The target is a YlxR domain-containing protein, or possibly one domain of it: MRRETGAQGIWSNMEPVRTCVGCRARATRSSLLRVVAKEVIPEDGVPEGRALVVDESATLPGRGAWLHPSRECFHTAVTRRAFGRALRVEGVLDTTTLENRLNGTVNP

The starting binder is a nanobody, numbered sequentially along its chain: QVQLVESGGGSVQAGGSLRLSCAASGQTSNLRTFGWFRQAPGKEREGVAALSSFLRETYYADSVKGRFTVSLDNAKNTVYLQMNSLKPEDTALYYCAAVRGSVDDPLDADEYRYWGQGTQVTVSA

Structure prediction before any mutation:
Amino acid sequence: MRRETGAQGIWSNMEPVRTCVGCRARATRSSLLRVVAKEVIPEDGVPEGRALVVDESATLPGRGAWLHPSRECFHTAVTRRAFGRALRVEGVLDTTTLENRLNGTVNP
Amino acid sequence: QVQLVESGGGSVQAGGSLRLSCAASGQTSNLRTFGWFRQAPGKEREGVAALSSFLRETYYADSVKGRFTVSLDNAKNTVYLQMNSLKPEDTALYYCAAVRGSVDDPLDADEYRYWGQGTQVTVSA
Repeated sequence: MRRETGAQGIWSNMEPVRTCVGCRARATRSSLLRVVAKEVIPEDGVPEGRALVVDESATLPGRGAWLHPSRECFHTAVTRRAFGRALRVEGVLDTTTLENRLNGTVNP
Repeated sequence: QVQLVESGGGSVQAGGSLRLSCAASGQTSNLRTFGWFRQAPGKEREGVAALSSFLRETYYADSVKGRFTVSLDNAKNTVYLQMNSLKPEDTALYYCAAVRGSVDDPLDADEYRYWGQGTQVTVSA
């Protein structure tokens, strides 16, 4: 989508911005990971809490949290309980899938 | 299916040292937070020391800071608690605990899913 105005054309920011739940800085959506909570129900097992799932294409329904793909922002989000608050879920959230994704981003 | 087995408990005089071990077996690949807890007779269970391998952080109760050290040997899937300068008030049943991924309060027992059976530490005056 494109919008132009006279000689003083000022582009509104066409790319959506979101707030990183770790560092709380605003950033373009394309620079952030979208994270959602998903129920974990093992077959024949005890129903077990929720896991954080990385929504790579930002298309999964439901409430999302946005995170810079960095170990530092993840660390801050965990210690501030930011995922539970942003996603409006309580209890322990399994972070392993998000951690694995961040290892692919930040490891040599 | 995770099993945790503690060892290394025993009796020691005040001022002495002990090293507790906690060997993890089974599906251990995503265990990334480990904690040591203790319960003395007539008291509630309390967090003592914990380690988050992904966050690369260690955590200690104020009562043990400077005296206890938690560490992890990934090759052996074994968590250690080195306890130095032991005091009679450290007498307790010590438990190892583990959970997948990272948690916001590693010294909170409610964060943990897998538990060992405990090993007794007795410190005499």

The site on the target is mostly helical. One stretch supplies Arg71, Phe74, His75 and Val78, and another supplies Thr95, Thr96, Glu99 and Leu102. Arg81 and Asp94 lie in loops, and Glu48 on a strand. All three of the nanobody's binding loops, CDR1, CDR2 and CDR3, reach this surface.

Every structure and outcome here is computed, and none has been checked by experiment. Each design makes one change to the baseline, the best design so far, and replaces it only by improving on it.

## Isoleucine at 100

In CDR3, Arg100 forms a salt bridge with the target's Asp94. With isoleucine in its place, how does predicted binding compare with the baseline?

It is far worse, and no reliable binding pose emerges. Isoleucine's hydrocarbon side chain offers a carboxylate neither charge nor hydrogen bonds, which probably explains the loss.

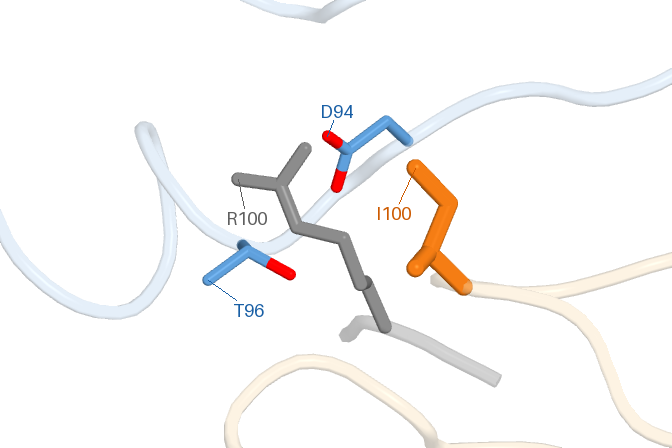
Isoleucine (new, orange) in place of Arg100 (old, gray), with the target's Asp94 and Thr96 (blue). Each close-up shows one of several predicted models, with close polar atoms joined by dashes; the text follows the consensus of the predictions, so the two can differ.

## Leucine at 54

Phe54, in CDR2, rests against the target's Arg71, Phe74, Glu99 and Leu102, and makes a backbone hydrogen bond to Arg71. What is leucine in its place likely to do to binding?

It is likely to diminish it greatly. The binder has no dependable placement. Leucine is hydrophobic too, but may lack the broad, flat face needed here.

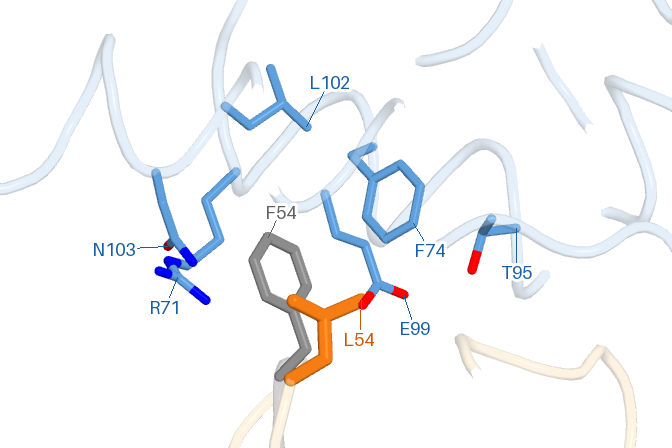
Leucine in place of Phe54, overlaid on the baseline pose near the target's Arg71, Phe74, Glu99 and Leu102.

## Tyrosine at 54

Tyrosine in place of Phe54 adds a hydroxyl to the ring lying by the target's Phe74 and Leu102. Is that bad news for binding?

Yes, the prediction is much worse, with the pose left uncertain. Perhaps the hydroxyl has no room, or would be buried without a partner.

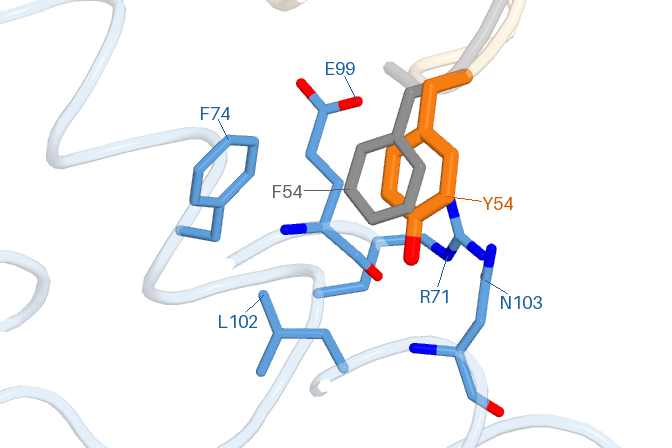
Tyrosine in place of Phe54, overlaid on the baseline pose near the target's Arg71, Phe74, Glu99 and Leu102.

## Glutamine at 30

Asn30, in CDR1, sits against the target's Thr96. Would glutamine in its place leave binding unaffected?

No, predicted binding rises, and Gln30 joins the baseline. It touches the same threonine, so the contacts don't explain the gain, though the longer side chain may fit more comfortably.

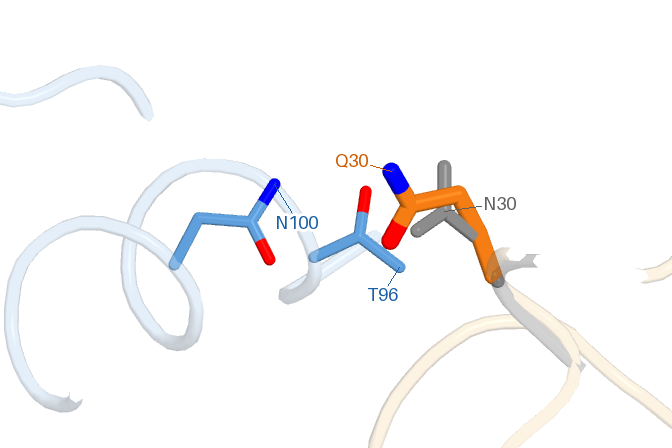
Glutamine in place of Asn30, with the target's Thr96 and Asn100.

## Tyrosine at 100

In the new baseline, Arg100 lies against the target's Asp94, keeps its salt bridge there and hydrogen-bonds to Thr96. Is a design with tyrosine in its place predicted to bind more strongly?

No, it appears to bind more weakly. Tyrosine only grazes those residues. The binder's Gln30 picks up a hydrogen bond to Thr96, but that apparently cannot make up for arginine's lost interactions.

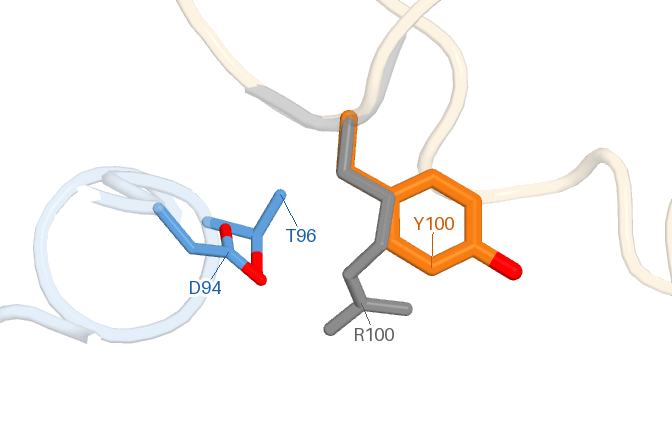
Tyrosine in place of Arg100, with the target's Asp94 and Thr96.

## Serine at 54

Phe54 now touches the target's Asn103 as well as Arg71, Phe74, Glu99 and Leu102. Does serine in its place bring stronger binding?

No, modelled binding weakens sharply, and the complex cannot be placed with confidence. Small, polar serine presumably leaves bare much of the surface the ring covered.

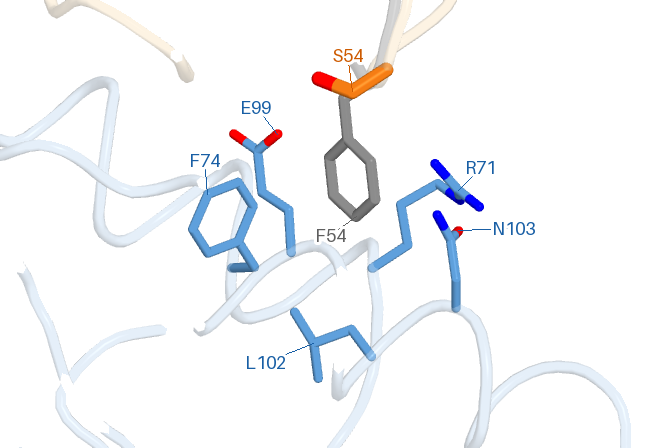
Serine in place of Phe54, overlaid on the baseline pose near the target's Arg71, Phe74, Leu102 and Asn103.

## Threonine at 55

Leu55, in CDR2, leans on the target's Phe74 and His75. How does a design with threonine in its place compare with the baseline?

It is predicted to bind far worse, without a trustworthy pose. Threonine is shorter and more polar, and probably covers those rings poorly.

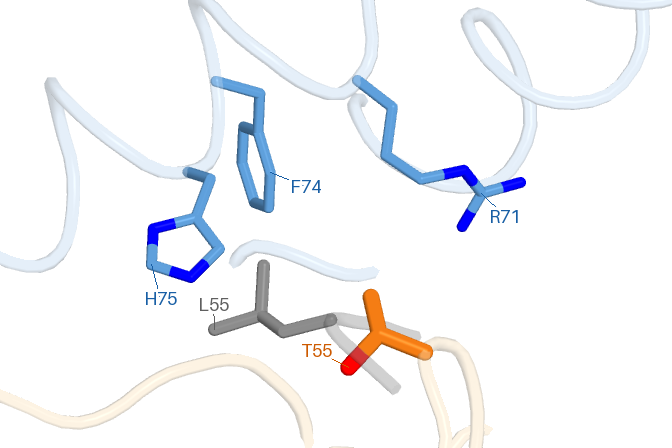
Threonine in place of Leu55, overlaid on the baseline pose near the target's Arg71, Phe74 and His75.

## Glutamate at 113

Arg113, in CDR3, formed a salt bridge with the target's Glu48 at the start but only brushes it in this baseline. What is glutamate in its place likely to do?

It is likely to cut binding severely. The binder adopts a different pose, with Glu113 touching the target's Pro16 and forming a salt bridge with its Arg29. Repulsion from Glu48 may disfavor the original arrangement.

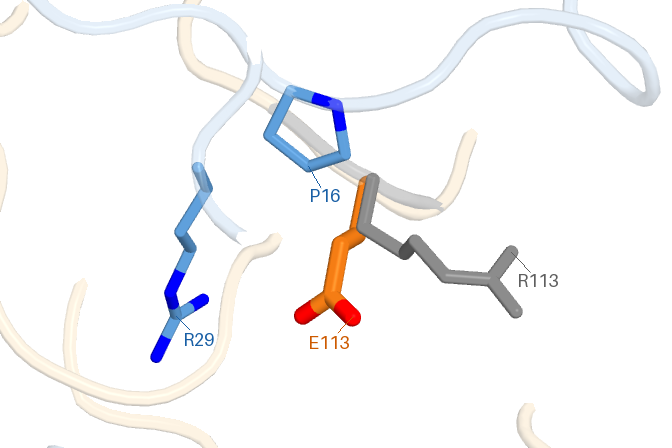
Glutamate in place of Arg113, with the old binder overlaid on the new pose near the target's Pro16 and Arg29.

## Threonine at 54

Is threonine in place of Phe54, the ring nestled among the target's Arg71, Phe74, Glu99, Leu102 and Asn103, bad news for binding?

Yes, expected binding falls steeply, and the pose is unresolved. Along with leucine, tyrosine and serine, this suggests a spot that needs phenylalanine's particular shape and nonpolar edge.

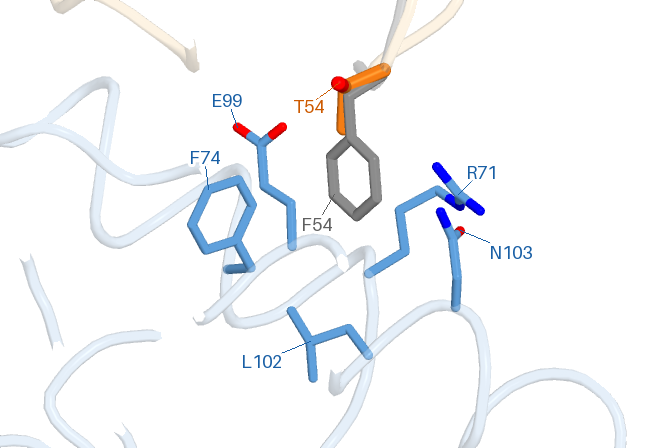
Threonine in place of Phe54, overlaid on the baseline pose near the target's Arg71, Phe74, Glu99 and Leu102.

## Tyrosine at 55

Would tyrosine in place of Leu55, against the target's Phe74 and His75, leave binding unaffected?

No, predicted binding drops a long way, and no convincing complex forms. Tyrosine's length or its polar tip may be hard to accommodate here.

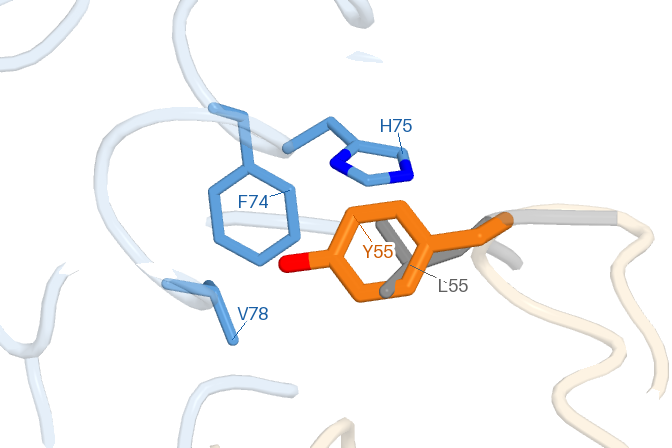
Tyrosine in place of Leu55, overlaid on the baseline pose near the target's Phe74, His75 and Val78.

## Glycine at 56

Arg56, in CDR2, puts a positive charge near the target's similarly charged Arg71. Is a design with glycine in its place predicted to bind more strongly?

No, it appears far weaker, with no settled pose. The contacts don't account for this, since removing a repulsion should help. Glycine may loosen the loop that presents Phe54 and Leu55.

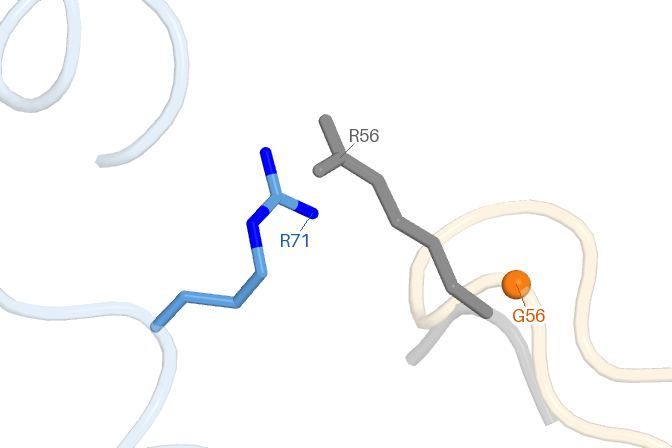
Glycine in place of Arg56, overlaid on the baseline pose near the target's Arg71.

## Phenylalanine at 55

Does phenylalanine in place of Leu55, beside the target's Phe74 and His75, bring stronger binding?

Yes, modelled binding strengthens, and Phe55 is carried forward. It keeps leucine's contacts and reaches the target's Val78, while the binder's Asp104 loses touch with that valine. Wider nonpolar coverage is the likely benefit, and the contrast with tyrosine points to the hydroxyl as that residue's problem.

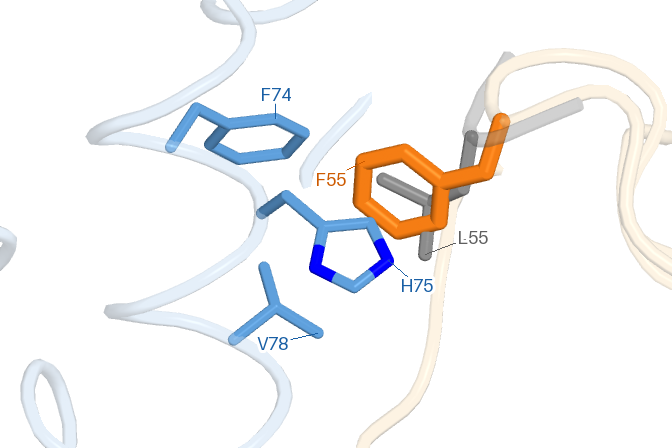
Phenylalanine in place of Leu55, with the target's Phe74, His75 and Val78.

## Isoleucine at 55

Phe55 spans the target's Phe74, His75 and Val78. With isoleucine in its place, how does the design compare?

Predicted binding is much worse, and the binder's position becomes uncertain. Hydrophobicity alone seems insufficient. Like threonine, isoleucine branches right next to the backbone, which may spoil the fit or the loop's shape.

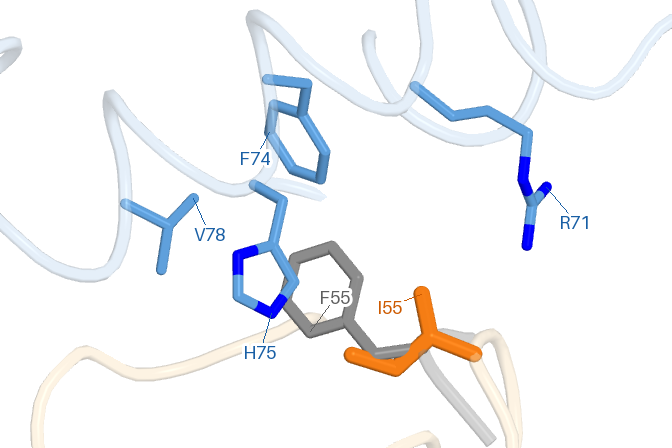
Isoleucine in place of Phe55, overlaid on the baseline pose near the target's Phe74, His75 and Val78.

## Aspartate at 101

Gly101, in CDR3, makes only glancing contact with the target's Thr95, Thr96 and Glu99. What is aspartate in its place likely to do?

It is likely to weaken binding drastically. No credible pose is found. Aspartate may crowd a close approach while bringing negative charge near the target's acidic Asp94 and Glu99.

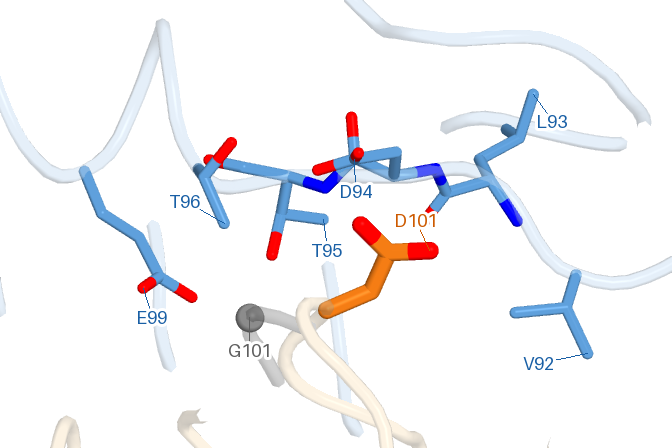
Aspartate in place of Gly101, overlaid on the baseline pose near the target's Asp94, Thr95, Thr96 and Glu99.

## Histidine at 100

Arg100 still pairs with the target's Asp94 and hydrogen-bonds to Thr96. Is histidine in its place bad news?

Yes, it is expected to bind far worse. Histidine hardly reaches either residue. It is usually uncharged, and its rigid ring, like tyrosine's, seems poorly placed to engage the aspartate.

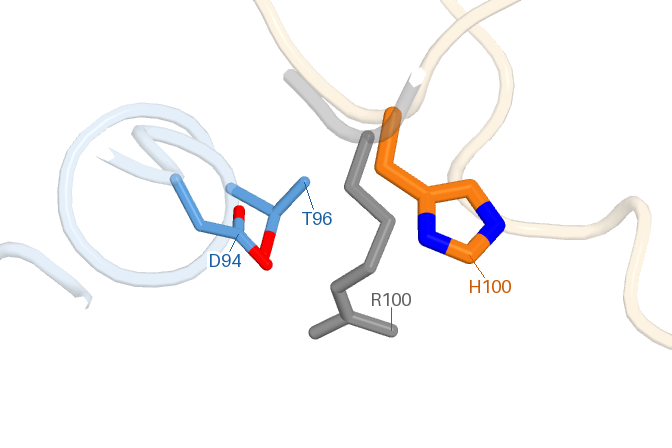
Histidine in place of Arg100, with the target's Asp94 and Thr96.

## Proline at 104

Asp104, in CDR3, rests against the target's Arg81 and forms a salt bridge with it. Would proline in its place leave binding unaffected?

No, predicted binding rises, and Pro104 enters the baseline. Proline gives up the salt bridge but sits against both Val78 and Arg81. That nonpolar contact, perhaps with a stiffer loop, appears to be worth more. In this design the binder's Glu111 also provides Arg81 with a salt bridge.

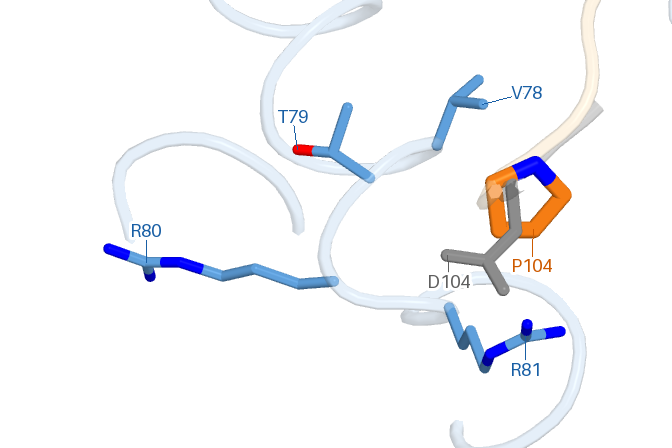
Proline in place of Asp104, with the target's Val78, Thr79, Arg80 and Arg81.

## Tryptophan at 110

Asp110, in CDR3, just skims the target's Val92. Is a design with tryptophan in its place predicted to bind more strongly?

No, it appears comparable, so Asp110 stays. Tryptophan is no better engaged with Val92, suggesting that this position is too peripheral for the extra bulk to matter.

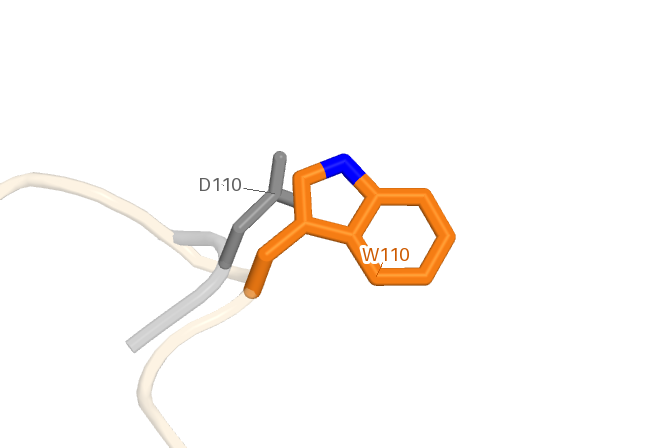
Tryptophan in place of Asp110, with no target residue close enough to be drawn.

## Asparagine at 100

Does asparagine in place of Arg100, with its salt bridge to the target's Asp94 and hydrogen bond to Thr96, bring stronger binding?

No, predicted binding roughly matches the baseline, and arginine stays. Asparagine lies against Asp94 and hydrogen-bonds to it. At least in this baseline, a well-placed polar contact with the aspartate seems sufficient without a positive charge.

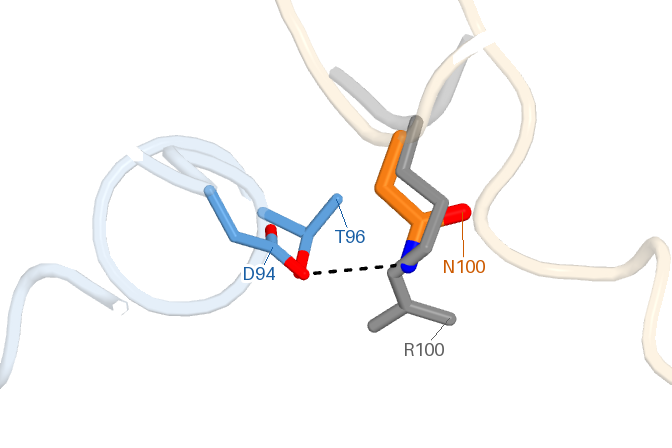
Asparagine in place of Arg100, with the target's Asp94 and Thr96.

## Asparagine at 52

Ser52, in CDR2, has no consistent contact with the target. How does a design with asparagine in its place compare?

It is predicted to bind about as well, so serine stays. Asparagine makes no lasting contact either. Elsewhere, the binder's Arg32 and Phe55 lose touch with the target's Thr96 and Val78, respectively, and its Arg56 no longer sits near Arg71. These shifts may be minor or may offset one another.

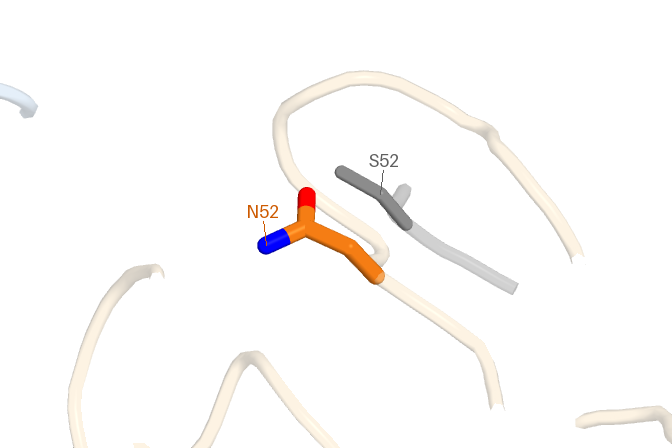
Asparagine in place of Ser52, with no target residue close enough to be drawn.

## What this target wants

The best design carries Gln30, Phe55 and Pro104. It is predicted to bind far better than the starting nanobody, with a confidently modelled interface.

Its sequence is: QVQLVESGGGSVQAGGSLRLSCAASGQTSQLRTFGWFRQAPGKEREGVAALSSFFRETYYADSVKGRFTVSLDNAKNTVYLQMNSLKPEDTALYYCAAVRGSVPDPLDADEYRYWGQGTQVTVSA

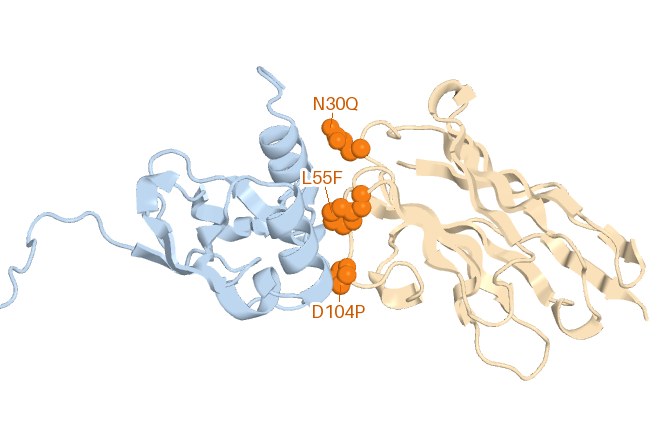
The final complex, with the target pale blue, the binder pale orange and the changed side chains as orange spheres.

The predictions favor a pair of phenylalanines in CDR2, with Phe54 against the target's Arg71, Phe74 and Glu99, and Phe55 across its Phe74, His75 and Val78. Position 54 accepts none of the substitutes tried. Position 55 manages with leucine, but not with tyrosine, threonine or isoleucine. Proline at binder position 104 extends the nonpolar contact over Val78 and Arg81.

Around this patch, the predictions favor polar partners. Binder position 100 needs to engage the target's Asp94, as arginine and asparagine do, and position 30 prefers glutamine to asparagine beside Thr96. The binder's Arg32 and Ser102 bond to the target's Glu99, its Glu57 to His75 and its Glu111 to Arg81, though none of these is tested by a change. Positions 52 and 110 look more forgiving.

Beyond disturbing the phenylalanines, the changes to avoid on these predictions are isoleucine, tyrosine or histidine at 100, glycine at 56, and acidic side chains at 101 or 113, where the target already carries negative charge.